# Designing a minibinder for the molybdopterin synthase subunit MoaD

The binder covered a patch of strands and loops on MoaD, the target, a molybdopterin synthase subunit from Ekhidna. Nonpolar side chains ran through this surface, with charged residues and exposed backbone around them. The 85-residue minibinder met it with its fourth and fifth helices. All structures and binding effects described here were inferred by computation, and none was measured.

Target sequence: MIVVKAFGHVKEVLGSELEVNRELIDVKSLRDYLGNEYPTIVWSTVAIAVNKKYVQDPDPISPGDEIALIPPVSGG

Starting binder: SARREWRSLSPRERREFRSIRRAARRQGPSARVASRISPSLTQAAVVLQIELLEEGEGEESPEAREIYGLTQTVLDVLVAARAAQ

Predicted complex (target, then binder):
Amino acid sequence: MIVVKAFGHVKEVLGSELEVNRELIDVKSLRDYLGNEYPTIVWSTVAIAVNKKYVQDPDPISPGDEIALIPPVSGG
Amino acid sequence: SARREWRSLSPRERREFRSIRRAARRQGPSARVASRISPSLTQAAVVLQIELLEEGEGEESPEAREIYGLTQTVLDVLVAARAAQ
Repeated sequence: MIVVKAFGHVKEVLGSELEVNRELIDVKSLRDYLGNEYPTIVWSTVAIAVNKKYVQDPDPISPGDEIALIPPVSGG
Repeated sequence: SARREWRSLSPRERREFRSIRRAARRQGPSARVASRISPSLTQAAVVLQIELLEEGEGEESPEAREIYGLTQTVLDVLVAARAAQ
């Protein structure tokens, strides 16, 4: 289980905190999942942090990780 | 707090934030500007921006607005560089 914290306009779509009970192995799989579930958001413009560390799509995700979704300023 | 975290940075790190904002304003957010962002600056930007966003309703000082602009610019540059791949 992963806890996803959303900010800005992303928060308006997802709510402030979302629990994801899927086995997501990396940031790319998370980005793909979010794109399928919330297609109104352009996920390529959203910064993703794992445990307060900026990450790239190939970087792994583990159960218990805390995710932050940080949209761009102009996008809010 | 974001202001305490900002003030705990070295003067060099604060200058780097301002330098990146200047470069982004001049050249736009790009991979060239992103290459100037050190891993330590990236980490500072993520921590500061999360703290600012969590505090957003409670503080709206000139200093907090300046910090927000500087940190979000770093993140915007990094995101733009990734999207250009």

Each variant was made from the best design so far, called the parent, and replaced it only by ranking higher. Mutations always refer to the binder.

## 1. L75V

Leu75, in the binder's fifth helix, packed against target Ile70. Shortening it to valine left the ranking essentially unchanged, and the parent stayed. Val75 only grazed target Ala47 and Ile70, suggesting that leucine's reach was dispensable.

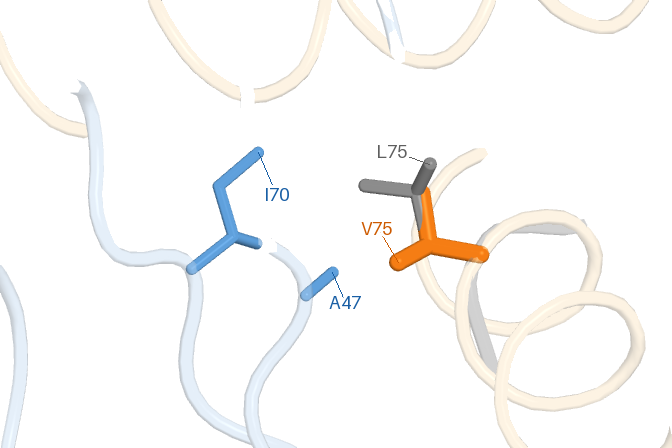
L75V beside target Ala47 and Ile70, with the old side chain gray, the new one orange and target residues blue. These views use one predicted model apiece and draw its polar contacts as dashes; the text follows the consensus of the predictions, so the two can differ.

## 2. Q43Y+D76L

Binder Gln43, in the fourth helix, hydrogen-bonded to the backbone of target Lys52, while Asp76, in the fifth, rested against target Pro72. The variant was predicted to bind more weakly and could not be placed reliably on the target. Losing the glutamine's bond may have mattered, but either mutation could have been responsible.

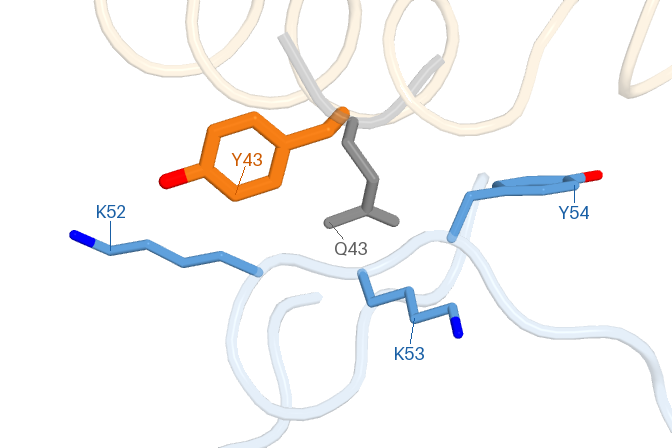
Q43Y with target Lys52, Lys53 and Tyr54.

## 3. Q43W

Here tryptophan alone replaced Gln43, the partner of the target's Lys52 backbone. The variant ranked far lower, again without a dependable binding pose. A bulky ring probably could not reproduce the geometry of the slender, flexible amide, which would fit the tyrosine result too.

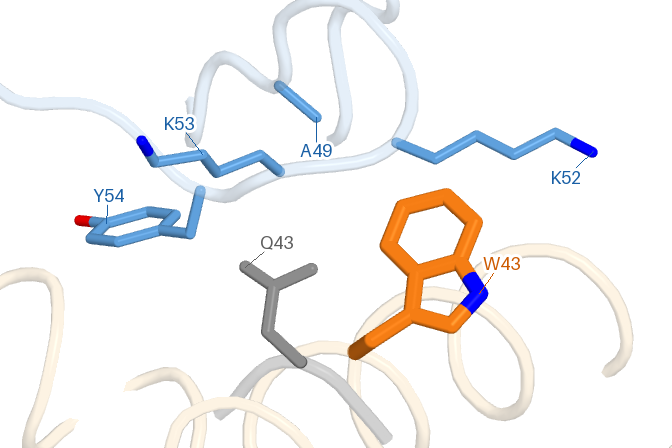
Q43W with target Ala49, Lys52, Lys53 and Tyr54.

## 4. V47R

Val47, in the fourth helix, only brushed target Lys52. Arginine was expected to hurt binding. It found no stable partner, and although binder Gln49 now packed on target Ile70, Gln43 and Gln72 lost their bonds to the backbone of target Lys52 and Pro71. A long, positive side chain near a lysine may have unsettled the pose.

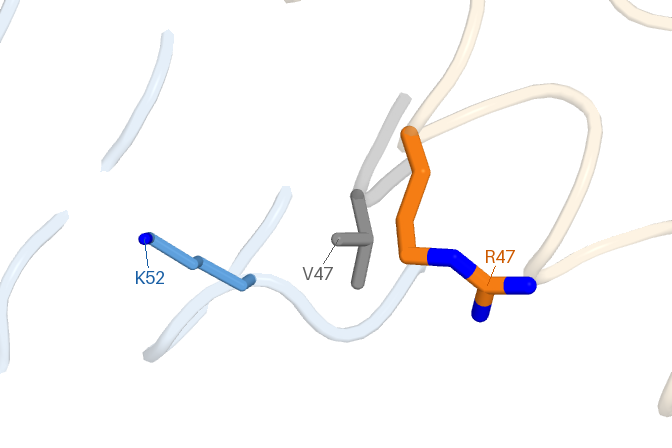
V47R beside target Lys52.

## 5. I50F

Ile50, in the fourth helix, nestled against target Lys52, Ala68 and Ile70. With phenylalanine, the modelled interface deteriorated and the binder's position became uncertain. A space that suited isoleucine was probably too tight for a rigid ring.

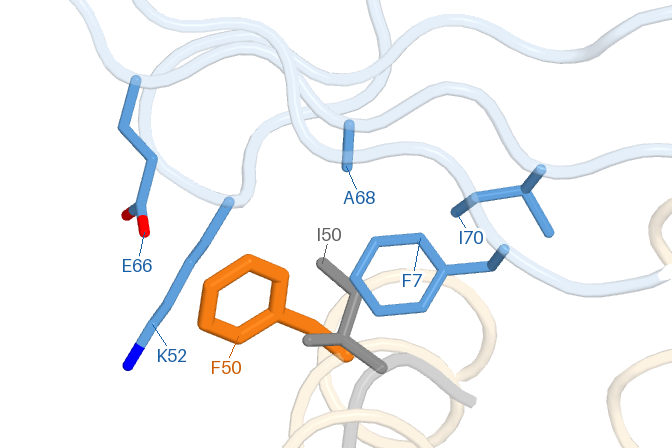
I50F among target Phe7, Lys52, Glu66, Ala68 and Ile70.

## 6. Q85E

Gln85, the binder's last residue, had no lasting contact with the target. Glutamate made no appreciable difference to the ranking and was not kept. It too lacked a partner, which likely made the added charge unimportant.

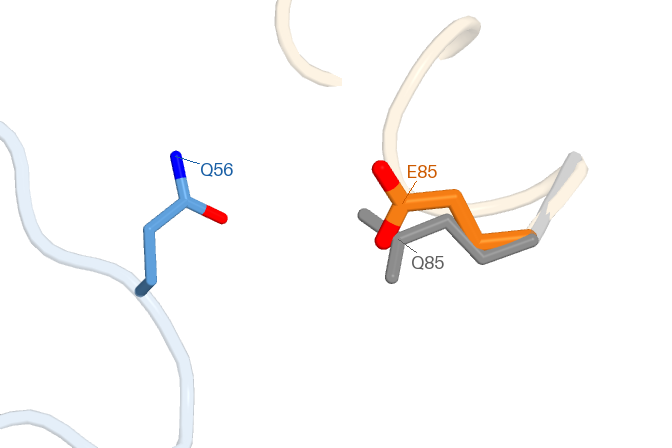
Q85E with target Gln56.

## 7. D76Y+V79K

In the fifth helix, Asp76 lay against target Pro72, and Val79 against target Thr45 and Ala47. This pair of mutations ranked lower. Tyr76 made no consistent contact, Lys79 packed only on Thr45, and binder Arg82 lost its hydrogen bond to the backbone of target Ser44. Lysine may have been a poor match for valine's snug site, though the two effects were not separated.

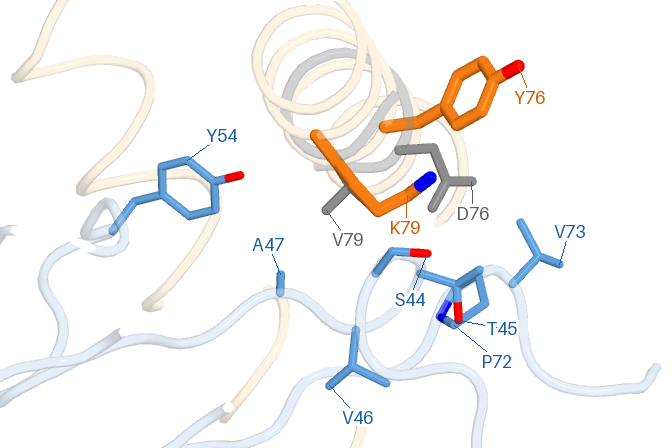
V79K and D76Y with target Ser44, Thr45, Ala47, Pro72 and Val73.

## 8. L53E

Leu53, in the fourth helix, packed on target Phe7. The glutamate variant was predicted to bind more weakly. Glu53 still touched the ring, but the contacts around it shifted: binder Ile50 gained Phe7 and Gln49 gained target Ile70, while Glu54 lost Phe7, Leu75 lost Ile70 and Gln72 lost its backbone bond. A carboxylate, which prefers water, was probably a poor cover for an aromatic ring.

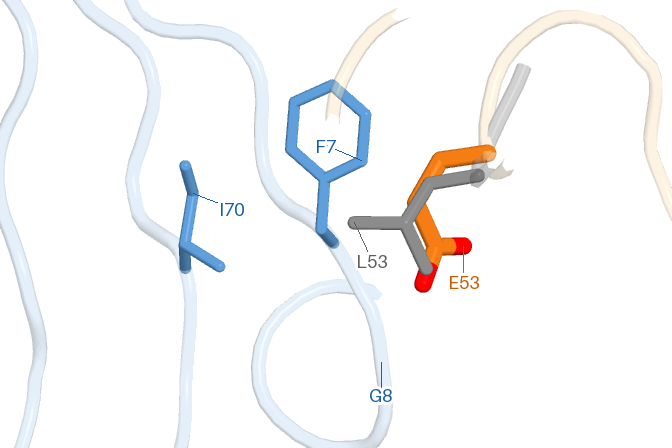
L53E with target Phe7, Gly8 and Ile70.

## 9. Q49V

Gln49, in the fourth helix, made only glancing contact with target Ile70. Valine was expected to help binding, and this variant became the parent. Val49 packed against Ile70, plausibly giving that hydrophobic side chain a better partner than a flexible polar one.

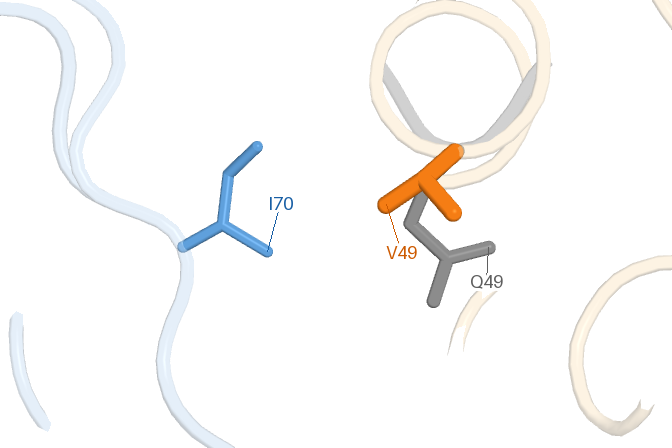
Q49V beside target Ile70.

## 10. V46A+L75F

Val46, in the fourth helix, sat against target Lys52 and Tyr54, and Leu75 against target Ile70. The modelled interface deteriorated sharply. Ala46 merely skimmed Lys52, Lys53 and Tyr54, Phe75 packed on target Ala47 and Tyr54, and binder Ile50 lost Ile70. Removing bulk on one helix and adding it on the other may have changed how they sat, but neither mutation could be blamed alone.

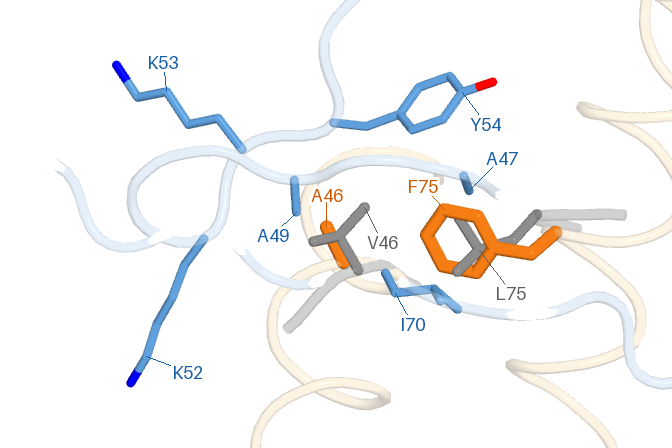
V46A and L75F with target Ala47, Lys52, Lys53, Tyr54 and Ile70.

## 11. R65A

Arg65, in the fifth helix, had no steady partner on the target. The alanine variant ranked about level with the parent, which was retained. Ala65 was also out of contact, consistent with a position outside the interface.

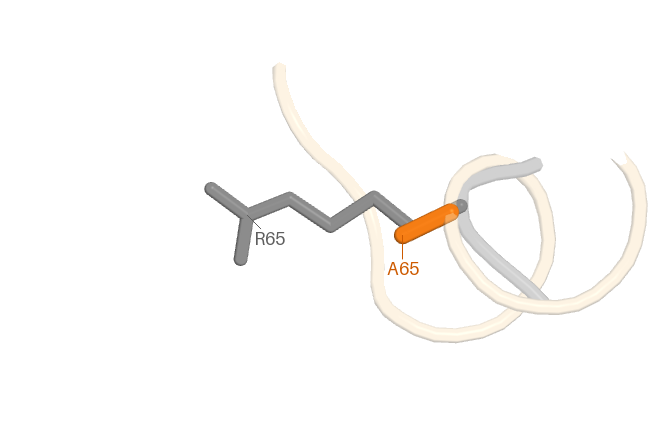
R65A, with no target residue close enough to draw.

## 12. L75V

Leu75, still packed on target Ile70, was again changed to valine, now in the parent carrying Val49. The variant was predicted to bind more tightly and became the parent. As in variant 1, Val75 only lightly touched target Ala47 and Ile70, so its contacts did not explain the gain. Perhaps the shorter side chain fitted better once Val49 also met Ile70.

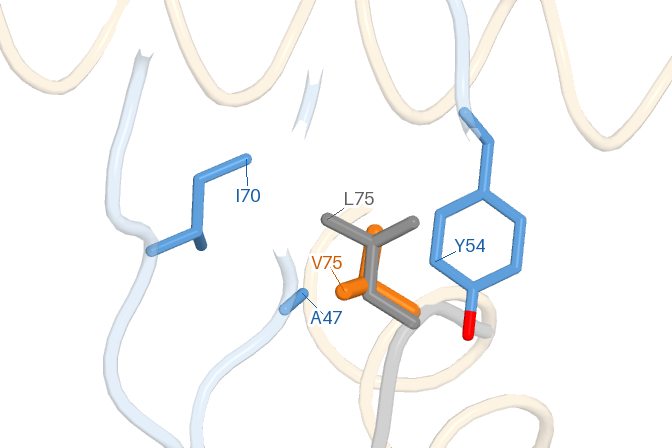
L75V with target Ala47, Tyr54 and Ile70.

## 13. E59Y

Glu59, in a binder loop, made no persistent contact with the target. Predicted binding scarcely changed with tyrosine, so the parent stood. The ring found no partner either, presumably being too far away.

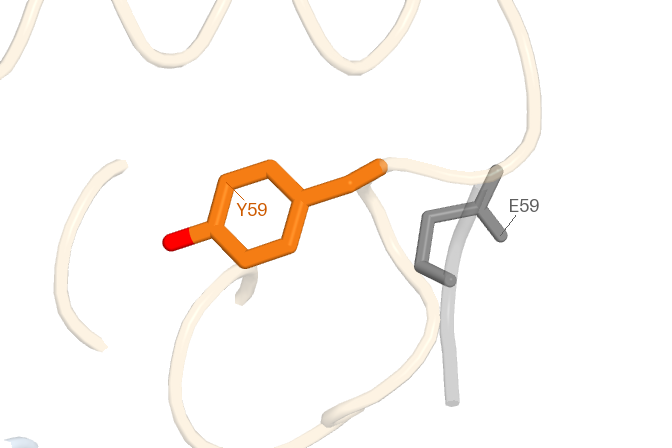
E59Y, with the old binder laid onto the new pose and no target residue close enough to draw.

## 14. E57D

In the parent, the binder's loop residue Glu57 formed a salt bridge with target Lys11. Aspartate ranked about the same and was not adopted. The shorter side chain lost the bridge, suggesting that this pairing contributed little, as is common for charges exposed to water.

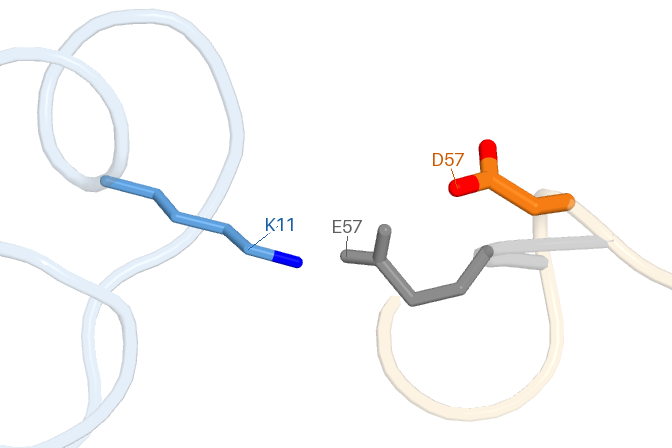
E57D with target Lys11.

## 15. D76N+V79L

Asp76 in this parent hydrogen-bonded to the backbone of target Val73, and Val79 packed on target Thr45 and Ala47. Together, the mutations were expected to hurt binding. Asn76 kept the bond and touched target Pro72, while Leu79 reached target Val46, Ala47, Pro71 and Pro72. However, binder Gln72 lost its bond to Pro71 and Leu78 left target Tyr54. Leucine may have displaced the helix, although the asparagine could also account for the decline.

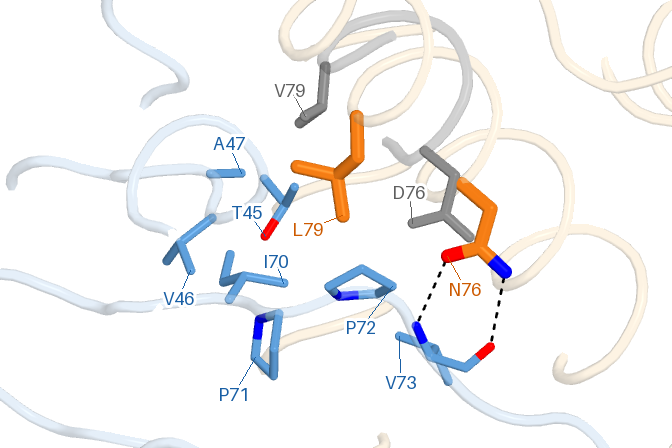
D76N and V79L with target Thr45, Val46, Ala47, Pro71, Pro72 and Val73.

## 16. D76N

This variant changed only Asp76, with its bond to the backbone of target Val73. It ranked below the parent. Asn76 preserved that bond, so the contacts offered no explanation. The negative charge may have been useful in itself.

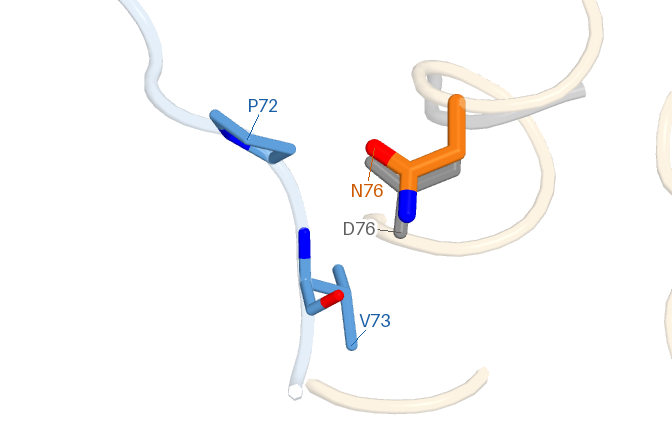
D76N with target Pro72 and Val73.

## 17. D76E+A83L

Asp76 bonded to the backbone of target Val73, whereas Ala83, late in the fifth helix, had no stable contact. The modelled interface improved, making this variant the parent. Glu76 kept the charge and exchanged the hydrogen bond for packing on Val73, and Leu83 reached target Ser44. Either longer side chain might have helped by covering more surface; neither was tested alone.

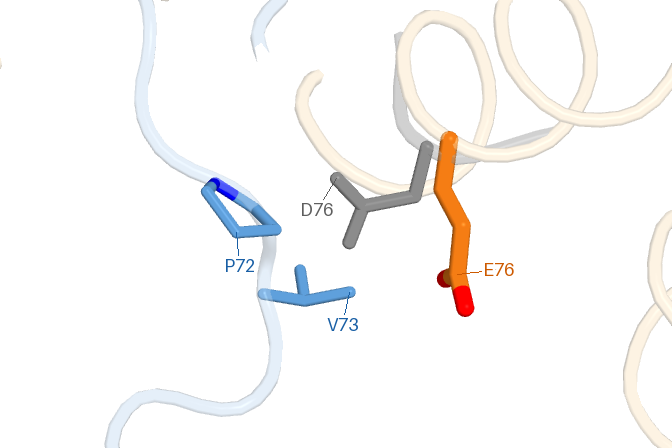
D76E with target Pro72 and Val73.

## 18. V79A

Val79 rested on target Thr45 and Ala47. With alanine, the binder was predicted to bind far more weakly. Ala79 lost that packing and only brushed target Tyr54, probably leaving a gap. Alongside the lysine and leucine variants, each of which carried another mutation, this suggested a site suited to valine's size and shape.

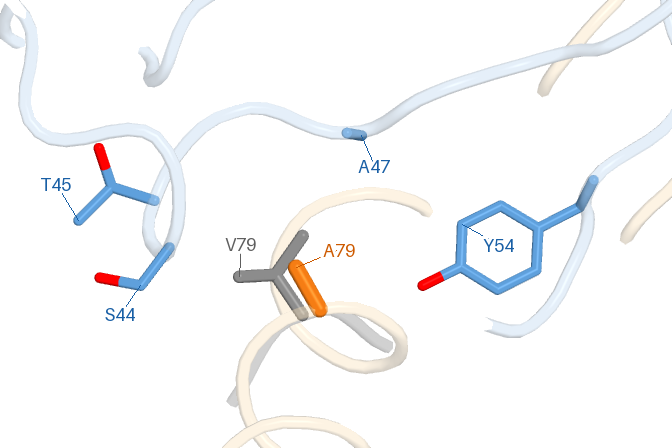
V79A with target Ser44, Thr45, Ala47 and Tyr54.

## 19. E54S

Glu54, in the fourth helix, formed a salt bridge with target Lys5 and packed on Phe7, while lying near the like-charged target Glu66. The serine variant ranked lower. Ser54 lost the bridge and scarcely reached Phe7, though the backbone of binder Leu78 gained a hydrogen bond to target Tyr54. Glutamate's bridge and packing apparently outweighed any repulsion.

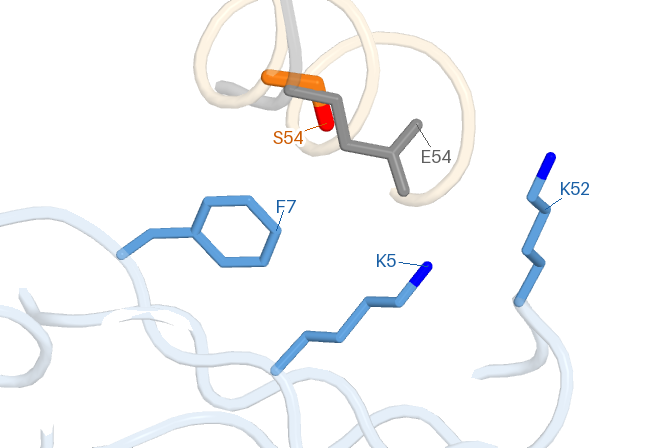
E54S with target Lys5, Phe7 and Lys52.

## The final design

Variant 17 was the best overall, carrying Q49V+L75V+D76E+A83L. It ranked far higher than the starting binder, and its interface was predicted with confidence.

Final binder: SARREWRSLSPRERREFRSIRRAARRQGPSARVASRISPSLTQAAVVLVIELLEEGEGEESPEAREIYGLTQTVVEVLVAARLAQ

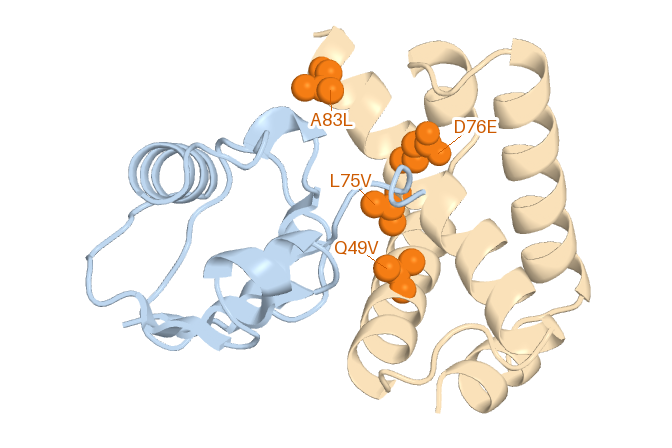
The final complex, with the target pale blue, the binder pale orange and side chains that differ from the start as orange spheres.

## What this target wants from a binder

The predictions favored closely fitted aliphatic side chains across the middle of the patch: binder Val49 and Ile50 on target Ile70, Leu53 on target Phe7, and Val79 on target Thr45 and Ala47. Valine was preferred at binder position 75 once Val49 was present. Binder Thr42, Val46 and Leu78 covered target Tyr54, although none was changed on its own.

Around this packing, the models favored binder Gln43 bonding to the backbone of target Lys52, and Glu54 reaching target Lys5 and Phe7. Binder Gln72 and Arg82, never mutated, made backbone bonds that were lost in some lower-ranked variants. An acidic residue appeared to suit binder position 76, with Glu76 and Leu83 supported only as a pair.

The predictions argued against large rings at binder positions 43 and 50, arginine at 47, glutamate at 53, asparagine at 76, and shortening the side chains at 54 or 79. The mutations tried at positions 57, 59, 65 and 85 made little computed difference.